Researcher: The surface this antibody Fv covers is a patch of loops, short helical stretches and strands on a TonB C-terminal domain-containing protein from Flavobacterium.

The target sequence is: MQNFLFLAIALFAFQMVSAQESTNVQDETIYYTADLEVRPEFYGGMAIFIKFIGTNYQVPDVKNLNGKVLVTFVVEKDGSLTNFKVRKDLGYGTGDEAIRVLKLSPKWKPGVLNGKNVRCAYSLPINVMGKL

The starting design is: VH: QVQLQQSDAELVKPGASVKISCKASGYTSTDYVTHWAKQKPEQGLEWIGYIFRDNSKYKYNEKFKGKATLTADKSSSTAYMQLNSLTSEDSAVYFCKRADIDHWGQGTTLTVSS VL: DIQMTQSPASLSVSVGETVTITCRASENIGDDLAWYQQKQGKSPQLLVYAAEVLPDGVPSRFSGSGSGTQYSLKINSLQSEDFGSYYCQHYQFGGNTFGGGTRLEIK

Structure prediction before any mutation:
């Protein structure tokens, strides 16, 4: 009984350590992307990111919808995306849909300043066109 | 909560040198960079350069190479700009700014007069 | 070097009017553009970053727009506290360029 309990605790602790990976919460300075030595980016680059948005973004069925949705967020030191804000919206849930899609994103390459990962603000315009 | 406090106004003769300071409060472990800018009366802003707080990296606008020297002291959270061989063209307000979203010093007025 | 051409150099307008200030870059700057307001004797204050994003606390009567090489700052229903100077800035690590400025004066 005692030896079995130690083995179970050790296996559980090992799984907990694996699950605790890599949330690097930082409440310090937030930089503009253009002020960084290395800008944050989606792995594979902007073209792959645009495809990711286009694949996942559900355009509402609204006649003559045409415009720009603007979202800002923070790229964290670990590459996670946080602090989403809709800055411009077309109505019909277009802003909330942008946030939903961004929450599906894998972690990004974080921005870098002085050899360290830093938090930075990112601005994303999304052009939305519904059916005519 | 970063605040940038610049040194007082300077009145100097041509040919002299001055050293303008920019002291930061509320510095964080990731707040490494100070930028400097020049503004002449009734003219626009010009970027001078940047310096890292440990002096490890810096860059100058070509126009200010040889005129300005940027340094920093990490222990006092202070960045410095020295201006050499002053002429009337150096009379301006000089600002420091962090490389974060928006923190500017209050400006330091330099007057070069004979 | 990237040049920023700002116009007009000055405007004389009344409270309540709508104002548009433009800034043209010598090449595509990828929306790496800010707008600043500067009151006389004060440091510049950020109004817009990333061409069109207003920081928290900036009144909604301000708006930024544009892309590529051409950018604008619009002030709707101008208030007495909006008089002062306005600057655009192209910013990037390793280099910064300001526009020549626009002085906004009360008529």
């Amino acid at each position: 009984m005692q030896n079995f309990l130690f083995l179970a605790i050790a296996l559980f602790a090992f799984q907990m350590v694996s699950a605790q990976e890599s949330t690097n919460v930082q409440d310090e300075t937030i930089y503009y992307t253009a002020d960084l030595e290395v800008r944050p980016e989606f792995y594979g680059g902007m073209a792959i990111f645009i495809k990711f948005i286009g694949t996942n973004y559900q355009v509402p069925d609204v006649k003559n919808l045409n415009g720009k949705v603007l979202v800002t967020f923070v790229v964290e030191k670990d590459g996670s995306l946080t602090n989403f804000k809709v800055r411009k919206d077309l109505g019909y849930g277009t802003g909330d849909e942008a946030i939903r899609v961004l929450k599906l994103s894998p972690k990004w390459k974080p921005g870098v300043l002085n050899g360290k990962n830093v938090r930075c603000a990112y601005s994303l315009p999304i052009n939305v066109m519904g059916k005519l | 909560q970063v605040q940038l406090q610049q040194s007082d106004a300077e009145l100097v003769k041509p040919g002299a040198s001055v050293k303008i300071s920019c002291k930061a409060s509320g510095y964080t472990s990731t707040d490494y960079v100070t930028h400097w800018a020049k503004q002449k009366p009734e003219q626009g802003l010009e970027w001078i350069g940047y310096i890292f707080r440990d002096n490890s990296k810096y860059k100058y606008n070509e126009k200010f190479k040889g005129k300005a020297t940027l340094t920093a002291d990490k222990s006092s959270s202070t960045a410095y700009m020295q201006l050499n061989s002053l002429t009337s063209e150096d009379s301006a307000v000089y600002f420091c700014k962090r490389a974060d979203i928006d923190h500017w010093g209050q400006g330091t007025t330099l007057t070069v007069s004979s | 070097d990237i040049q920023m051409t700002q116009s007009p150099a000055s405007l004389s307008v009344s409270v309540g009017e709508t104002v548009t200030i433009t800034c043209r870059a010598s090449e595509n700057i990828g929306d790496d553009l800010a707008w600043y307001q500067q009151k006389q004797g004060k440091s510049p204050q950020l109004l817009v970053y990333a061409a069109e994003v207003l920081p928290d606390g900036v009144p909604s009567r301000f708006s930024g727009s544009g892309s590529g090489t051409q950018y604008s700052l619009k002030i709707n229903s101008l208030q007495s506290e909006d008089f002062g100077s306005y600057y655009c800035q192209h910013y990037q690590f390793g280099g910064n360029t300001f526009g020549g400025g626009t002085r906004l004066e009360i008529k």

How do they meet?

Modeller: All the structures and outcomes here are computed predictions, and none comes from an assay. Numbering is sequential along each chain, without an antibody scheme. The heavy loops cover target T29 to Y32, E37, L113, N114 and K116. CDR-L3 lies along target A34 to E37, while CDR-L2 faces a basic patch of target K68, K85, R87 and K88. Each mutant is compared with the reference, meaning the best design so far.

Researcher: What does light Y91K do? That CDR-L3 tyrosine rests against target A34.

Modeller: The mutant is far superior by the score and becomes the reference. The lysine forms a salt bridge with target D35. Elsewhere, heavy D100 gains contact with target Y31, and heavy I101 eases off target Y32. Giving an acidic target side chain a positive partner probably explains the gain.

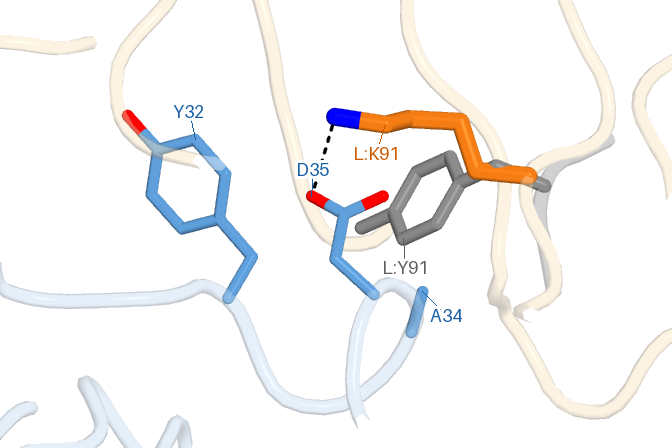
Light Y91K is shown with target Y32, A34 and D35, with the old side chain gray, the new one orange and target residues blue. Only one of the repeated predictions is pictured each time, with dashes for its possible hydrogen bonds; some don't hold up in repeat predictions, and the text doesn't count them.

Researcher: And light L54V, in CDR-L2? The leucine's backbone hydrogen-bonds to target R87.

Modeller: The score is about level, so the reference stays. Valine keeps that bond, which presumably depends little on the side chain. Heavy T30 picks up target Q26, while heavy V33 and light F93 lose touch with target L113.

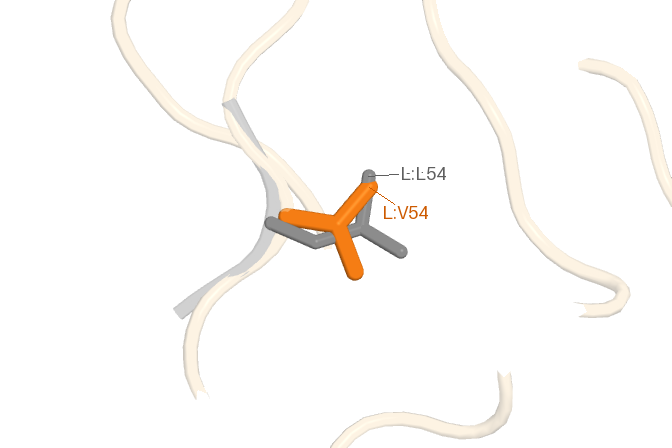
Light L54V is shown with the old binder laid onto the new pose and no target residue near enough to draw.

Researcher: Light F93 shares a backbone-to-backbone hydrogen bond with target A34 and lies against target D35, L36, E37 and L113. What happens with light F93N?

Modeller: It is far inferior by the score and is dropped. Asparagine holds no steady contact, and the pose shifts. Heavy I101 gains packing and a backbone hydrogen bond with target Y32, but heavy T30 loses its bond to target Y31, and heavy Y32 and D100 come away from target N114 and T29, respectively. The phenyl ring likely seats this loop in a way a small polar amide cannot.

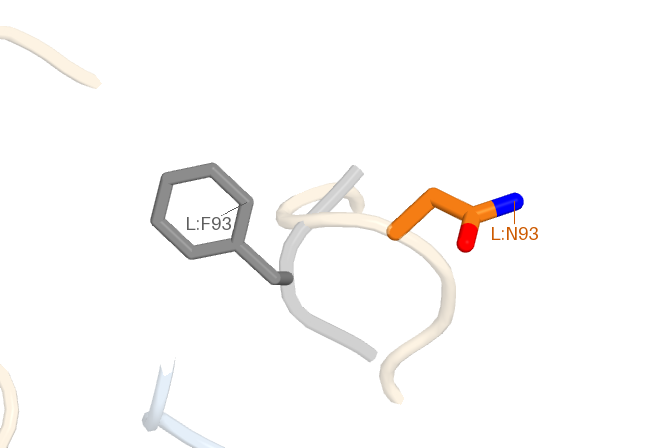
Light F93N is shown with the old binder overlaid on the new pose and no target residue within drawing range.

Researcher: What about light D31N? This CDR-L1 aspartate has no stable contact with the target.

Modeller: That mutant is superior by the score and takes over as the reference. The asparagine only grazes target S123, so the contacts don't really explain it. Removing a negative charge may help, but that is a guess.

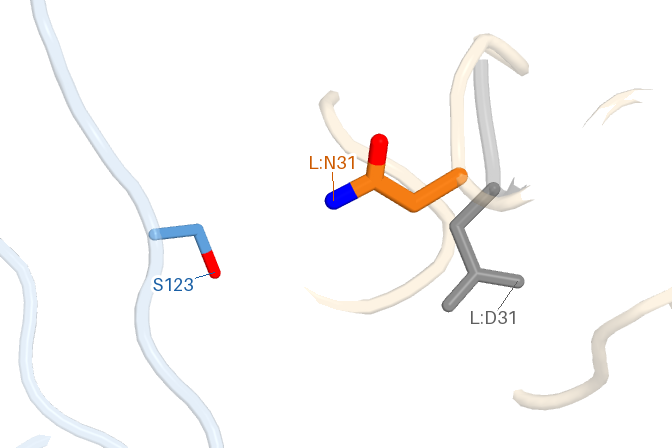
Light D31N is shown with target S123.

Researcher: Light Q92 just brushes target A34. How does light Q92Y fare?

Modeller: It scores about the same, and the reference is unchanged. The tyrosine only skims target A34 and R39. Heavy S29 and D31 gain hydrogen bonds to target Y31, and heavy D31 pairs with target K116, without evident benefit. The ring seems too peripheral to matter.

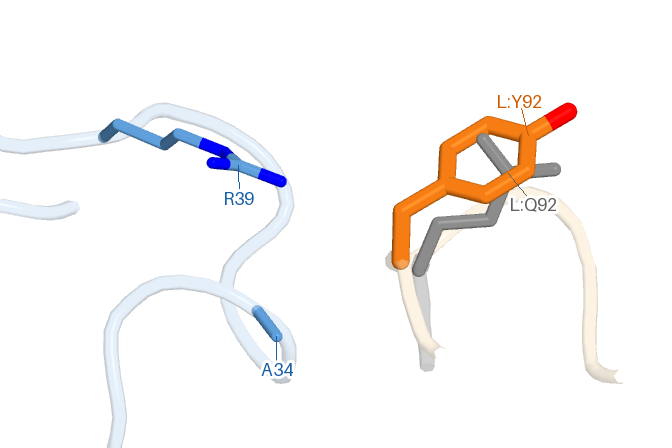
Light Q92Y is shown with target A34 and R39.

Researcher: Take heavy Y32Q together with heavy S56N. The tyrosine leans on target K116, and the serine lightly touches target N114.

Modeller: The pair leaves the score essentially unchanged and isn't kept. Neither new residue has a steady contact, and heavy K57 stops packing against target E37. Meanwhile heavy N55 hydrogen-bonds to target N114, light E52 forms a salt bridge with target K88, and light F93 meets target D35. The gains and losses may cancel.

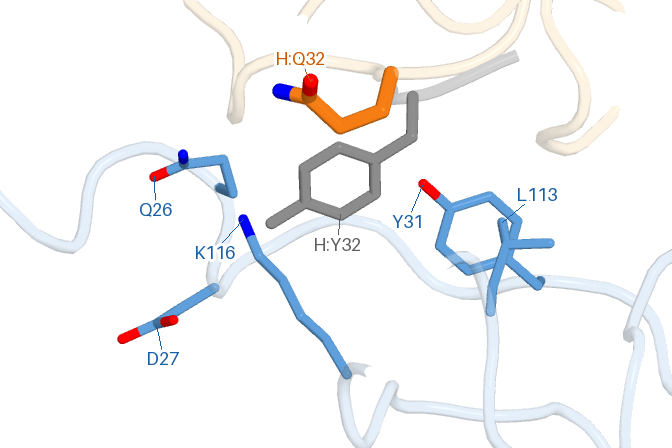
Heavy Y32Q is shown with target Q26, D27, Y31, L113 and K116.

Researcher: And heavy Y32T with light Y49P? The heavy tyrosine again starts against target K116, and the light one, a framework residue, against target Y32.

Modeller: By the score, this roughly ties with the reference, which stays. Threonine grazes target Y31 and L113, and proline still sits against target Y32. Packing is lost between heavy V33 and target L113, light E52 and target L70, and light V53 and target R87. Neither binder ring appears essential, at least in this combination.

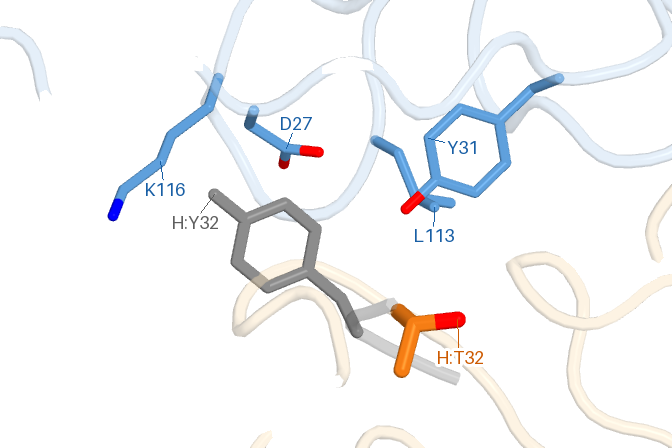
Heavy Y32T is shown with target D27, Y31, L113 and K116.

Researcher: Heavy D31, in CDR-H1, makes only faint contact with target Y31. What comes of heavy D31Y?

Modeller: There is no real change in the score, so aspartate remains. The tyrosine finds no lasting partner, though neighbouring heavy Y32 now reaches target L113. A bigger side chain probably adds little without a surface to settle on.

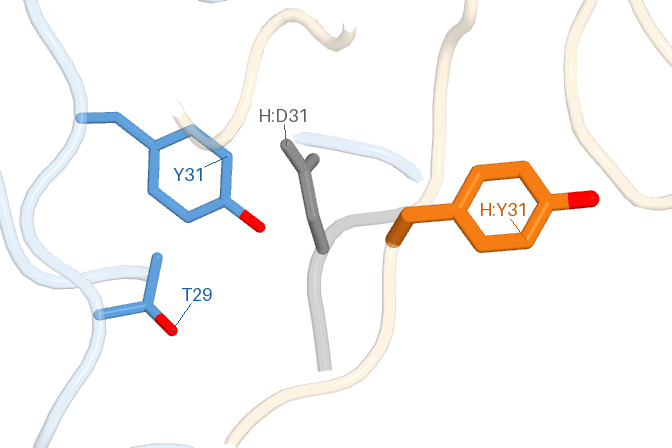
Heavy D31Y is shown with target T29 and Y31.

Researcher: In CDR-H3, heavy I101 now only skims target I30 and Y32. How about heavy I101H?

Modeller: It is on a par with the reference and isn't carried forward. Histidine skims the same residues, suggesting the contact is too loose for the added polarity to count.

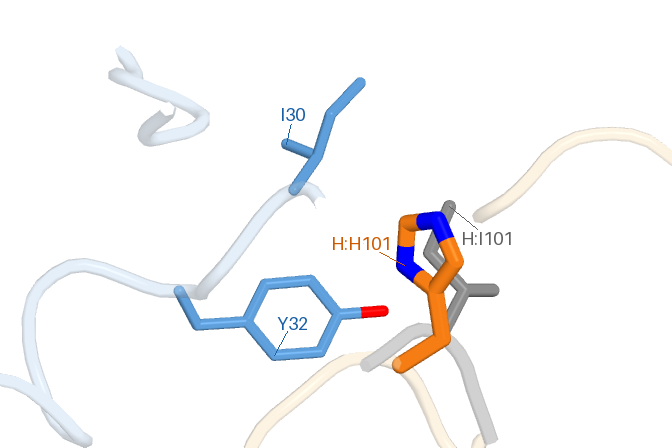
Heavy I101H is shown with target I30 and Y32.

Researcher: What does light K91D do, where the lysine has its salt bridge to target D35?

Modeller: By the score it is far inferior, so lysine stays. The bridge is gone, the aspartate merely brushes target A34, the pose shifts, and heavy V33 leaves target L113. Repulsion from target D35 is a likely cause. Lysine outscores both tyrosine and aspartate here, which points to a preference for positive charge.

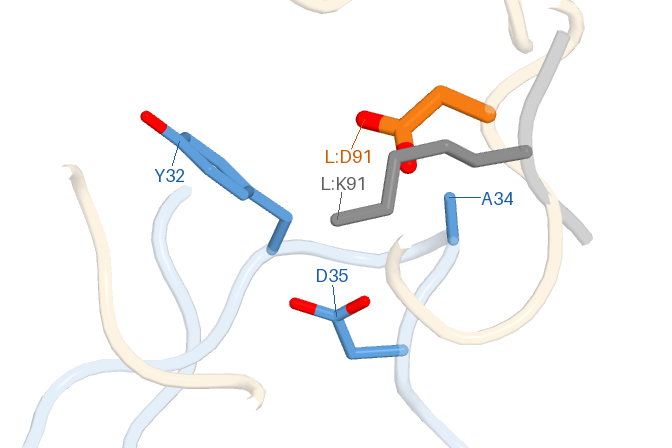
Light K91D is shown with target Y32, A34 and D35.

Researcher: And light F93Y? In this reference the phenylalanine has its backbone bond to target A34 and nestles against target L36, E37 and L113.

Modeller: The mutant comes out inferior by the score and is set aside. Tyrosine keeps the backbone bond, touches target D35, L36 and E37, and adds a hydrogen bond to that glutamate, but no longer meets target L113. Heavy D31 also gains a salt bridge with target K116. The extra polar bonds apparently don't compensate, perhaps because a hydroxyl suits this partly nonpolar spot poorly.

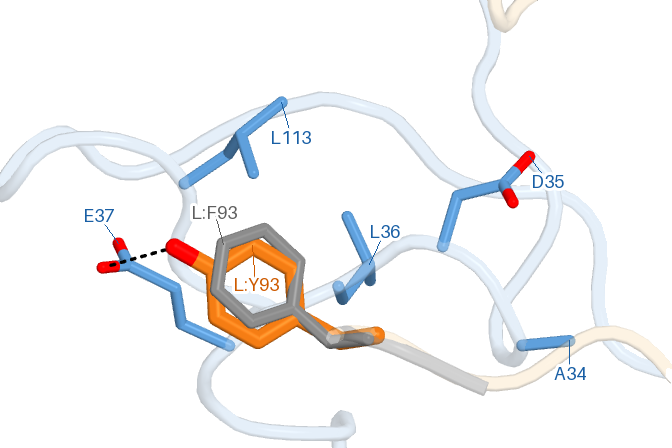
Light F93Y is shown with target A34, D35, L36, E37 and L113.

Researcher: Consider heavy A99I with heavy D102Y, both in CDR-H3. The alanine sits against target Y31 and D35, and the aspartate grazes target Y32.

Modeller: Together they are superior by the score, and both enter the reference. Isoleucine keeps the alanine's contacts and extends to target L113, while the tyrosine still only grazes target Y32. Heavy D31 gains a backbone hydrogen bond to target Y31, and heavy V33 loses target L113. Fuller nonpolar packing is a plausible reason, but neither mutation appears alone, so the credit can't be divided.

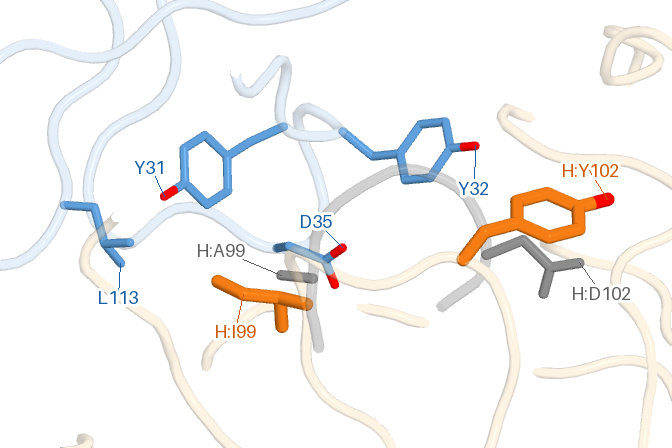
Heavy A99I and heavy D102Y are shown with target Y31, Y32, D35 and L113.

Researcher: Heavy F52, in CDR-H2, lies across target E37, L113 and N114. What about heavy F52Q?

Modeller: The score hardly moves, and the reference stands. Glutamine retains only target N114, while light F93 gains contact with target D35. Despite its reach, the heavy-chain ring seems dispensable.

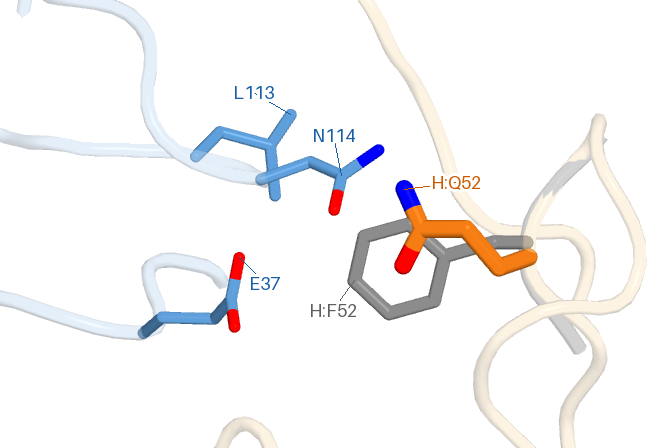
Heavy F52Q is shown with target E37, L113 and N114.

Researcher: How does light L54G fare, given the leucine's backbone bond to target R87?

Modeller: It scores much like the reference, so leucine is retained. The bond survives with glycine, as it does with valine, which supports the idea that the main chain does the work here.

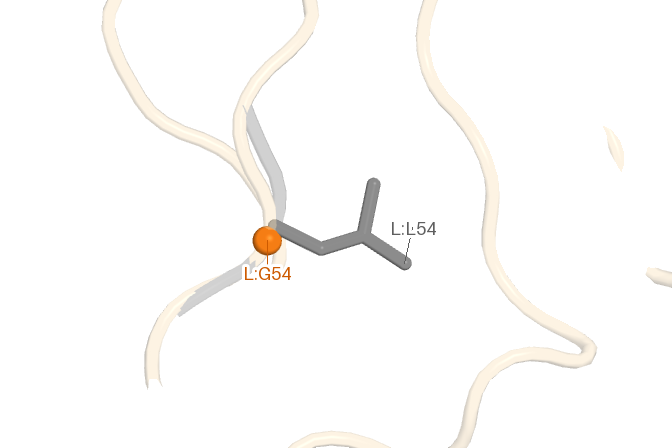
Light L54G is shown with the old binder superimposed on the new pose and no target residue close enough to draw.

Researcher: Which design is best overall?

Modeller: The one carrying light Y91K, light D31N, heavy A99I and heavy D102Y. It is far superior to the start by the score, and its interface is predicted with confidence.

Its sequence is: VH: QVQLQQSDAELVKPGASVKISCKASGYTSTDYVTHWAKQKPEQGLEWIGYIFRDNSKYKYNEKFKGKATLTADKSSSTAYMQLNSLTSEDSAVYFCKRIDIYHWGQGTTLTVSS VL: DIQMTQSPASLSVSVGETVTITCRASENIGNDLAWYQQKQGKSPQLLVYAAEVLPDGVPSRFSGSGSGTQYSLKINSLQSEDFGSYYCQHKQFGGNTFGGGTRLEIK

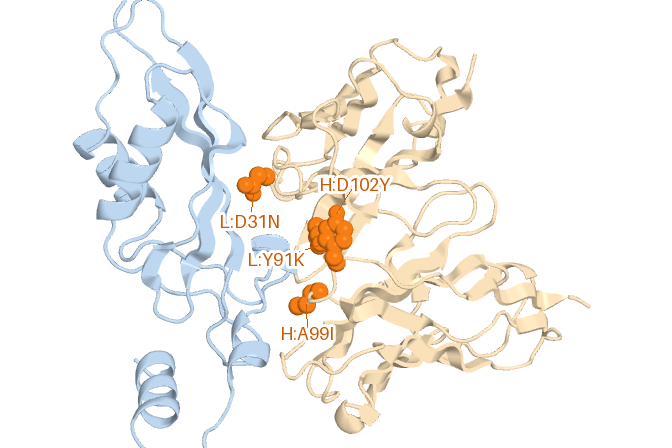
The whole final complex is shown with the target pale blue, the binder pale orange and the side chains that differ from the start as orange spheres.

Researcher: So what does this target want from a binder?

Modeller: The predictions most clearly favor a positive side chain at light 91, facing target D35, and phenylalanine at light 93, beside target L36 and E37 with its backbone bonded to target A34. They also favor asparagine over aspartate at light 31, for unclear reasons, and the pairing of heavy I99 and Y102, with the isoleucine against target Y31, D35 and L113.

Around these, the modelled interface matches charges: light D32, E52 and D56 meet target R39, K68 and K85, respectively, and heavy K57 meets target E37, though no mutant tests those pairs directly. Light 54 and 92 and heavy 31, 52 and 101 tolerate the replacements tried, as do heavy 32, heavy 56 and light 49 in their combinations. The predictions argue against an acid at light 91, and against either a small polar residue or an added ring hydroxyl at light 93.